Researcher: A phenylalanine on a helix of the target, a putative bacterial nucleotidyltransferase, has several side chains of a 92-residue minibinder gathered around it.

The target sequence: MVEMYMIWITSDRIEPTMKVKNVKIPIAQIKELCQLYHINKFALFGSVLRDDFMPNSDIDVLVEFQVGYTPGFFKLHQIQEEISQLFDGRKIDLVTPKFLNYQIRDQILDEMEVCYVAKG

The starting binder: DDADEDEEALEEFGDQFEYLMESIYDPDNYEEIANEFMRHVKRLRHNKKFRRFVEFMFKQALRLWENSDDDDFMRRLVEFFERLFDMVKRRQ

How do they meet?

Modeller: That residue is the target's F73. Binder helices 1 and 3 cover it and neighbouring F74, and helix 3 continues toward the target's D93 and F99. All structures and outcomes here are computed predictions, untested by experiment.

Researcher: Take F53W+F56M. Both binder phenylalanines contact target F73 and H77; F53 also reaches F74, and F56 reaches L76 and Q80.

Modeller: The pair is predicted to be strongly deleterious, with no reliable placement of the binder. Tryptophan may crowd the patch, or methionine may cover it less well than a ring.

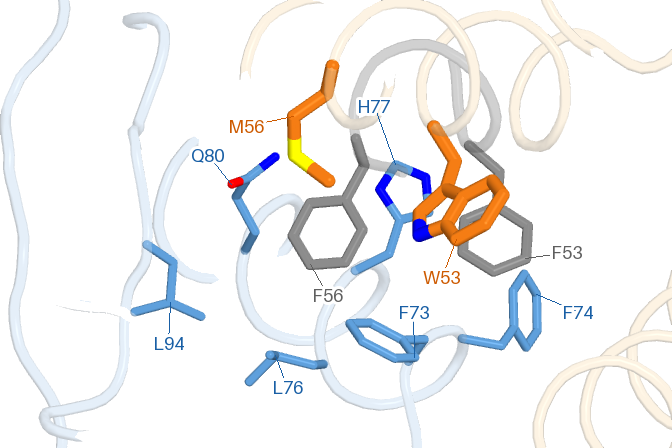
F53W+F56M laid onto the earlier pose near target F73, F74 and H77, with old side chains gray, new ones orange and target residues blue. Each close-up shows one of several predicted models, with close polar atoms joined by dashes; the description keeps to bonds found in a majority of the models.

Researcher: What about R63K+E66D? R63 forms a salt bridge with target D93 and lies against V95 and F99; E66 grazes N101.

Modeller: This is predicted to be neutral, so the start remains the incumbent. K63 keeps those contacts and adds a hydrogen bond to the target's L94 backbone. Both substitutions preserve charge, which probably explains the tolerance.

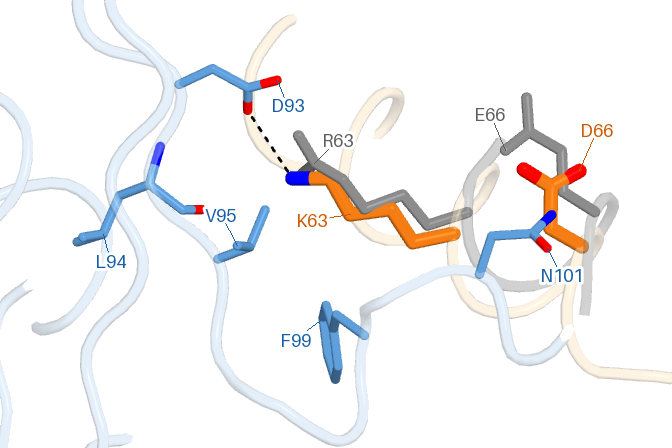
R63K+E66D beside target D93, V95, F99 and N101.

Researcher: And F17Y+R52H? F17 rests on target F73, while R52 brushes H77 and E81.

Modeller: The variant is predicted to be deleterious, and its pose is uncertain. A hydroxyl may suit the nonpolar contact poorly, though R52H could also be responsible.

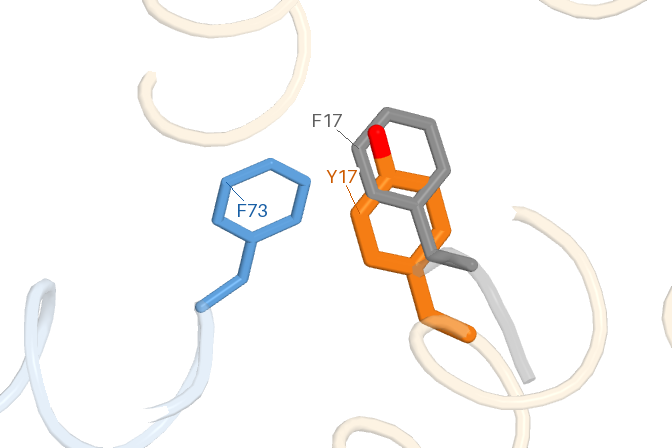
F17Y beside target F73.

Researcher: In M57L+K59R+R63H, M57 has no stable target contact, K59 skims target D58 and D93, and R63 holds that salt bridge.

Modeller: Predicted to be strongly beneficial, this becomes the incumbent. L57 reaches target F73. H63 hydrogen-bonds to D93, packs against V95 and L100, and pairs backbone to backbone with N101; R59 stays peripheral. Binder Q60 gains a hydrogen bond to the L94 backbone and E66 meets I104, while binder E18 and N67 lose hydrogen bonds to the target backbone. Closer packing may explain the gain, but no substitution is isolated.

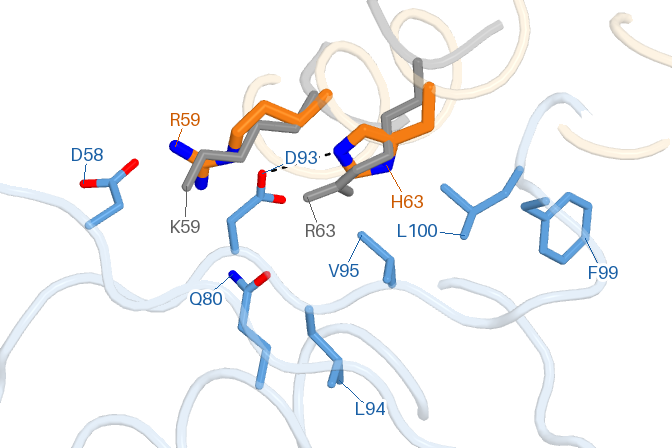
R63H and K59R near target D58, D93 and V95, with the old binder laid onto the new pose.

Researcher: Now R52H+F56K+E82Y. Here R52 pairs with target E81, F56 covers F73, L76, H77 and Q80, and binder E82 has no steady partner.

Modeller: These are predicted to be strongly deleterious, leaving no dependable pose. Putting a charge on a largely nonpolar patch and weakening a salt bridge are both plausible costs.

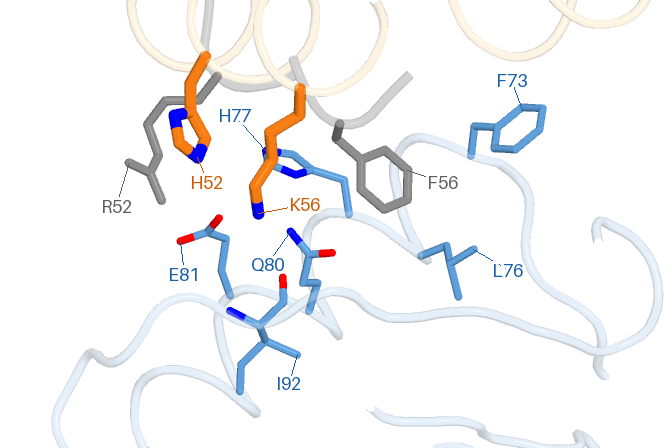
F56K and R52H laid onto the earlier pose near target F73, H77 and E81.

Researcher: How does F53L+N67A fare? F53 spans target F73, F74 and H77; N67 hardly reaches I104.

Modeller: It is predicted to be strongly deleterious. L53 misses target F73, suggesting leucine lacks the reach. A67 meets N101, but binder H63 loses L100 and N101, and E66 loses I104.

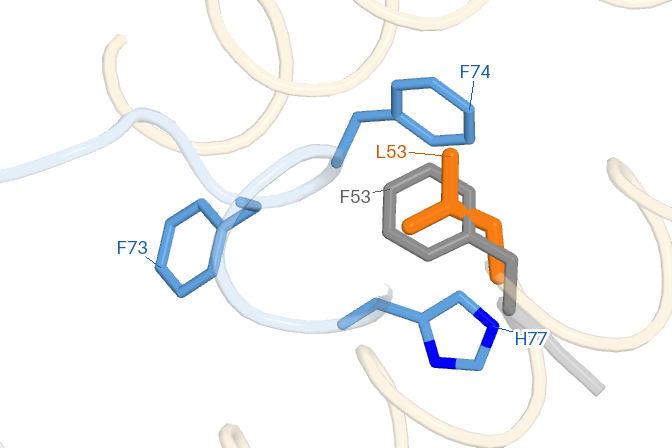
F53L beside target F73, F74 and H77.

Researcher: Consider F17L+E18D. Both old residues touch target F73, and E18 forms a salt bridge with K98.

Modeller: The change is predicted to be strongly deleterious. L17 still touches target F73, and D18 hydrogen-bonds to its backbone, but the K98 bridge disappears, as does binder Q60's contact with F73. Shorter side chains may leave this region looser.

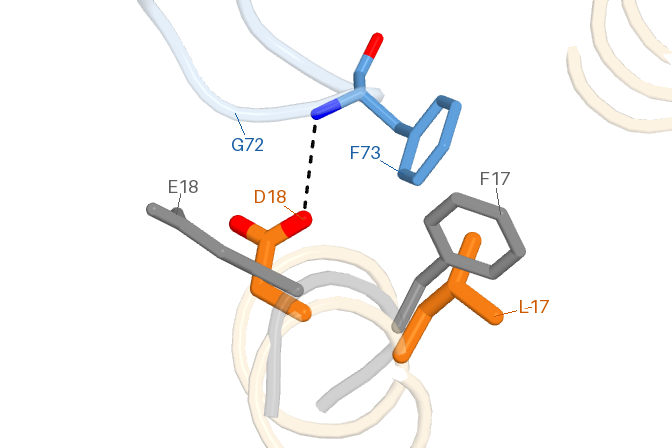
F17L+E18D near target G72 and F73, with the old binder laid onto the new pose.

Researcher: And F17N+E18F, replacing those same contacts?

Modeller: That too is predicted to be strongly deleterious, without a trustworthy pose. A ring at 18 apparently cannot make up for a polar residue at 17 and the lost charge.

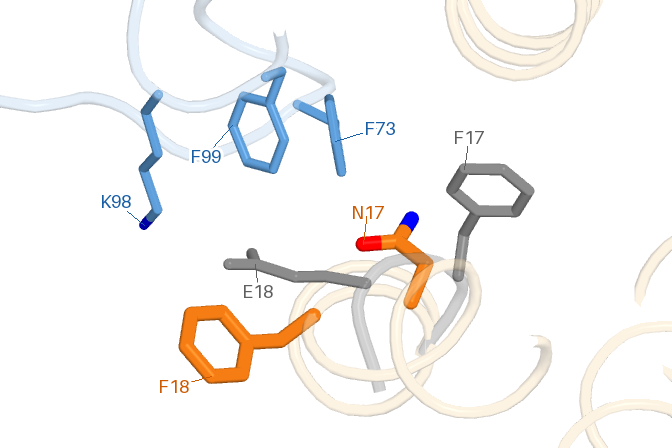
F17N+E18F laid onto the earlier pose near target F73, K98 and F99.

Researcher: Next is L10K+F53L+Q60M. L10 touches target F74, F53 spans the aromatic patch, and Q60 contacts F73 and the L94 backbone.

Modeller: Together they are predicted to be strongly deleterious, and the binder finds no clear position. Lysine brings charge to an aromatic contact and methionine cannot replace the amide's hydrogen bond; either may compound the smaller residue at 53.

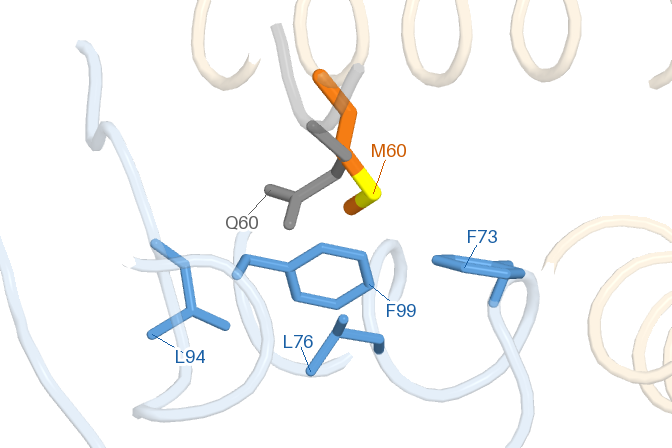
Q60M near target F73 and L94.

Researcher: What of F37L+F58K? Neither phenylalanine steadily contacts the target.

Modeller: This pair is predicted to be strongly beneficial and is the new incumbent. Neither new residue holds a target contact, though binder E18 gains one with F99. That hardly explains the gain; an effect on the binder's own helix packing is possible.

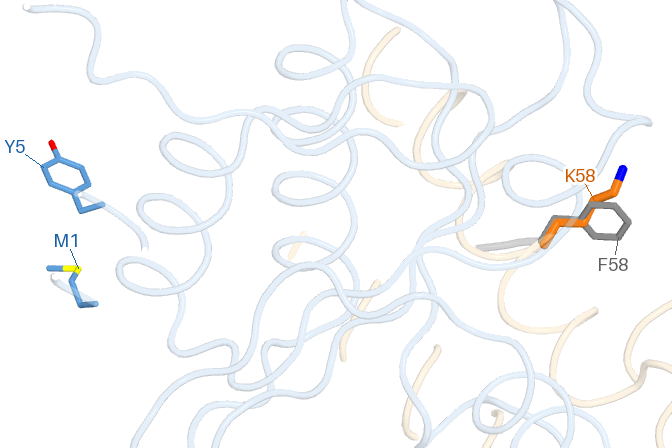
F58K with target M1 and Y5.

Researcher: Then E22D+F53W. E22 grazes target K98, and F53 lies on F73, F74 and H77.

Modeller: The result is predicted to be strongly deleterious. W53 misses target F73, D22 has no stable contact, and binder E18 loses K98 and F99. The larger ring may shift the helices.

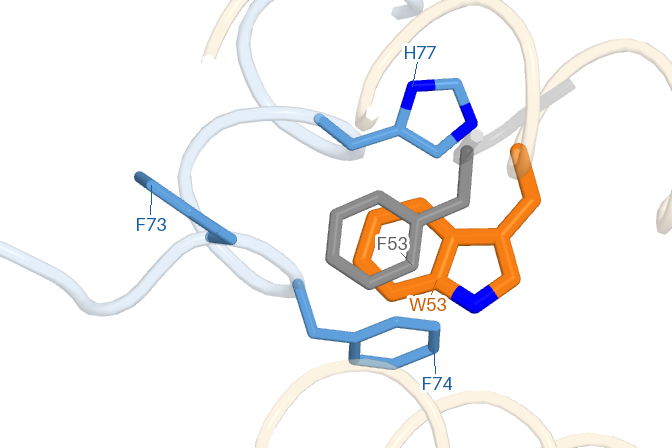
F53W beside target F73, F74 and H77.

Researcher: In R59L+Q60N+E66Q, R59 brushes target D58 and D93, Q60 contacts F73 and L94, and E66 touches I104.

Modeller: This set is predicted to be strongly deleterious, with the pose unresolved. Asparagine may fall short of the target's L94 backbone, and leucine removes a positive charge near its aspartates.

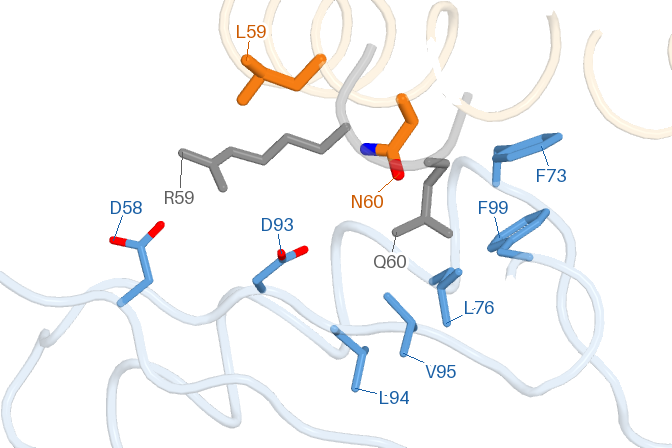
Q60N and R59L near target D58, D93 and L94.

Researcher: What about L10F+L64F+N67M? L10 sits on target F74, L64 on F99 and L100, and N67 skims Q103 and I104.

Modeller: It is predicted to be deleterious. F10 keeps target F74, F64 trades L100 for F73, and M67 meets N101. Binder E7 and E11 lose F74 as E18 gains it, so added bulk may displace helix 1.

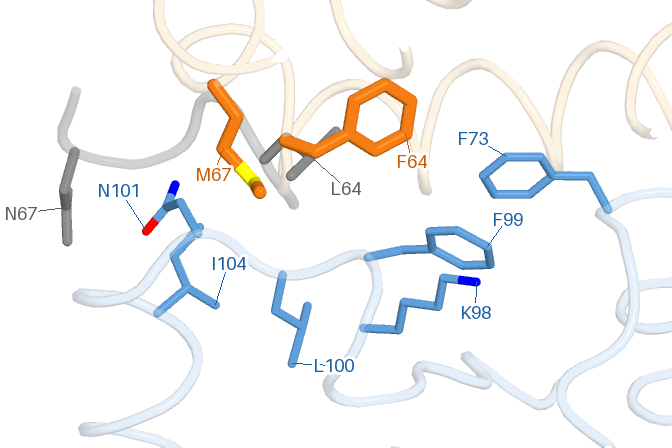
L64F and N67M near target F73, F99 and N101.

Researcher: And E18Q+Y30F? E18 touches target F73 and F99 and pairs with K98; Y30 has no steady contact.

Modeller: These are predicted to be neutral, and the incumbent stays. Q18 keeps both packing contacts without the salt bridge, suggesting that shape matters more than charge here.

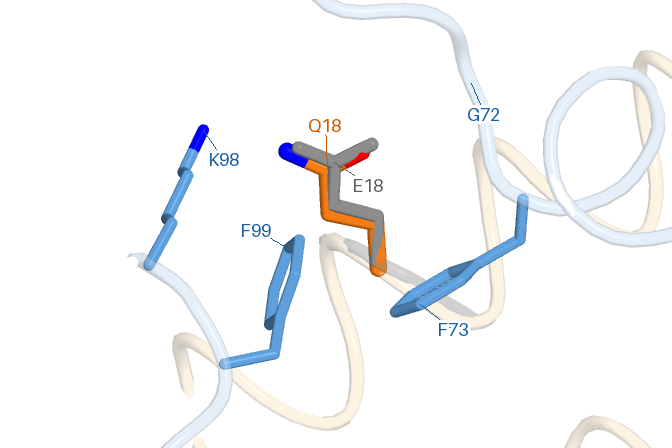
E18Q near target F73, K98 and F99.

Researcher: Take E7K+F53S+L64Y. E7 touches target F74 and hydrogen-bonds to Q78, F53 covers the aromatic patch, and L64 meets F99 and L100.

Modeller: The combination is predicted to be deleterious. K7 loses its contacts, Y64 exchanges target L100 for a backbone hydrogen bond with N101, and S53 misses F73 but hydrogen-bonds to H77. Binder F13, K49 and F50 now reach F74, perhaps partly compensating for the missing ring.

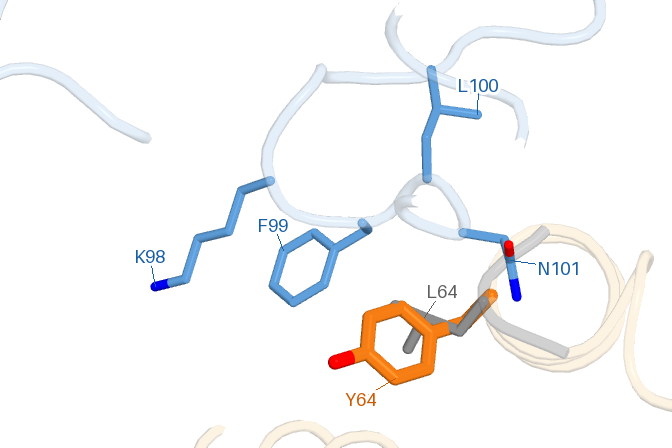
L64Y near target F99, L100 and N101.

Researcher: How about E22H+F53Q+L64M? E22 is marginally near target K98, while F53 and L64 hold the contacts just described.

Modeller: This is predicted to be strongly deleterious. Q53 only grazes target F74 and H77, M64 loses L100, and H22 has no stable partner. Thinner nonpolar packing is the likely cost.

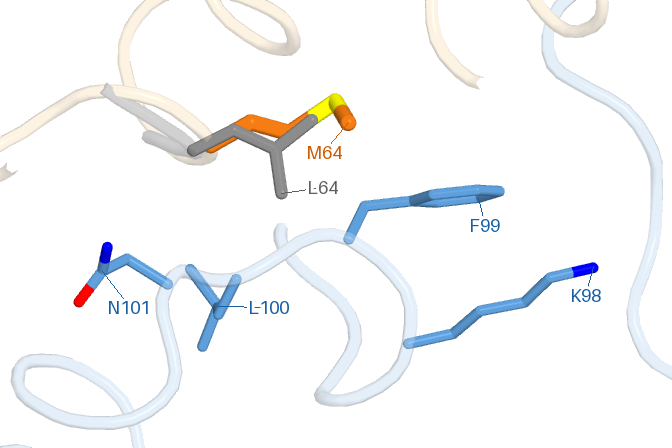
L64M near target F99 and L100.

Researcher: In L10I+E11F+D15F, L10 and E11 lie against target F74, and D15 brushes G72.

Modeller: The variant is predicted to be deleterious. I10 and F11 keep target F74, but F15 finds no partner. Binder E7 loses Q78 and E18 loses K98 and F99, so the extra rings may disturb how helix 1 sits.

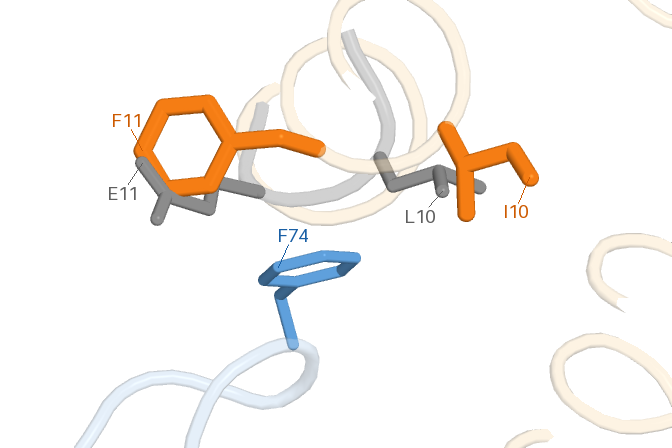
L10I and E11F beside target F74.

Researcher: And G14W+F53P? G14 only just reaches target F73, which F53 covers along with F74 and H77.

Modeller: They are predicted to be strongly deleterious, with no credible pose. Proline tends to break helices, and tryptophan may not fit where glycine sat.

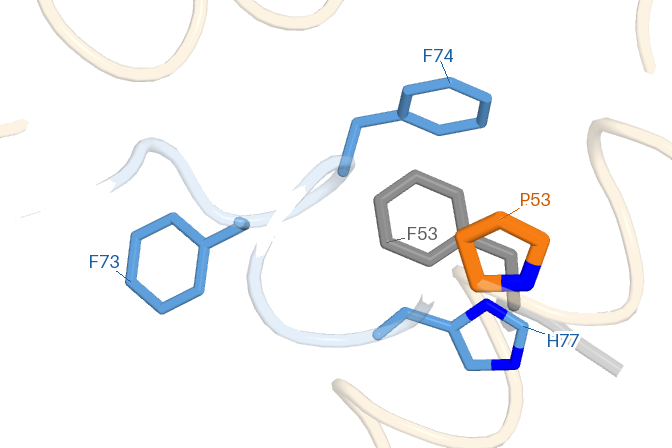
F53P beside target F73, F74 and H77.

Researcher: What of E11K+Q60Y+E66L? E11 touches target F74, Q60 contacts F73 and the L94 backbone, and E66 meets I104.

Modeller: The trio is predicted to be strongly deleterious. Y60 packs on target F73 and F99 without the L94 hydrogen bond, K11 largely leaves F74, and L66 makes a backbone hydrogen bond with N101 as binder H63 loses its own. The ring seems a poor replacement for the amide.

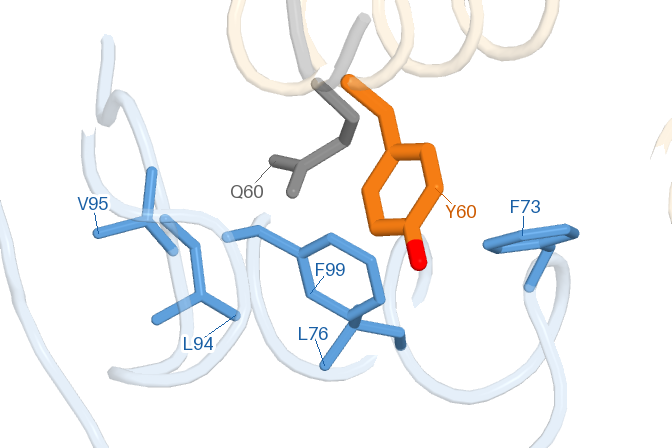
Q60Y near target F73, L94 and F99.

Researcher: Which design is best overall?

Modeller: The incumbent, carrying F37L+M57L+F58K+K59R+R63H. It is predicted to be far better than the start, with a confidently modelled interface.

Its sequence: DDADEDEEALEEFGDQFEYLMESIYDPDNYEEIANELMRHVKRLRHNKKFRRFVEFLKRQALHLWENSDDDDFMRRLVEFFERLFDMVKRRQ

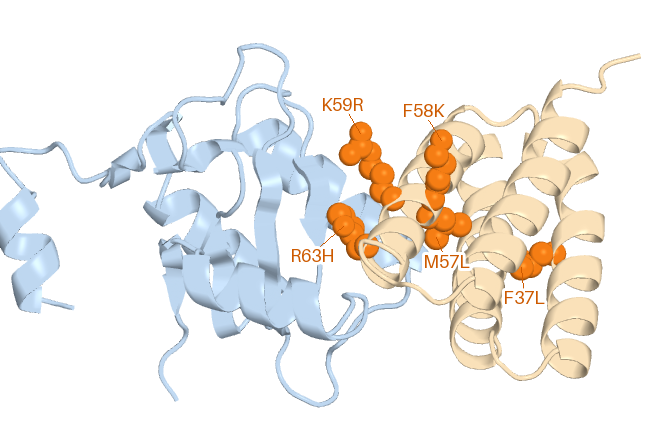
The final complex, with the target pale blue, the binder pale orange and side chains that differ from the start as orange spheres.

Researcher: What does this target want from a binder?

Modeller: The predictions favor close nonpolar packing around the target's F73 and F74: phenylalanines at binder positions 17, 53 and 56, and leucines at 10 and 57. Along the adjoining strand and loop, they favor Q60 hydrogen-bonding to the target's L94 backbone, H63 against D93, and L64 on F99 and L100. Binder E7 and R52 supply polar contacts with target Q78 and E81, and position 18 accepts glutamate or glutamine. Away from the interface, L37 and K58 are favored together.

The predictions argue against replacing F53 or Q60, putting polar groups at 17 or 56, and adding bulky rings to helix 1 or position 64. Because substitutions always come in groups, each single-position preference remains an inference.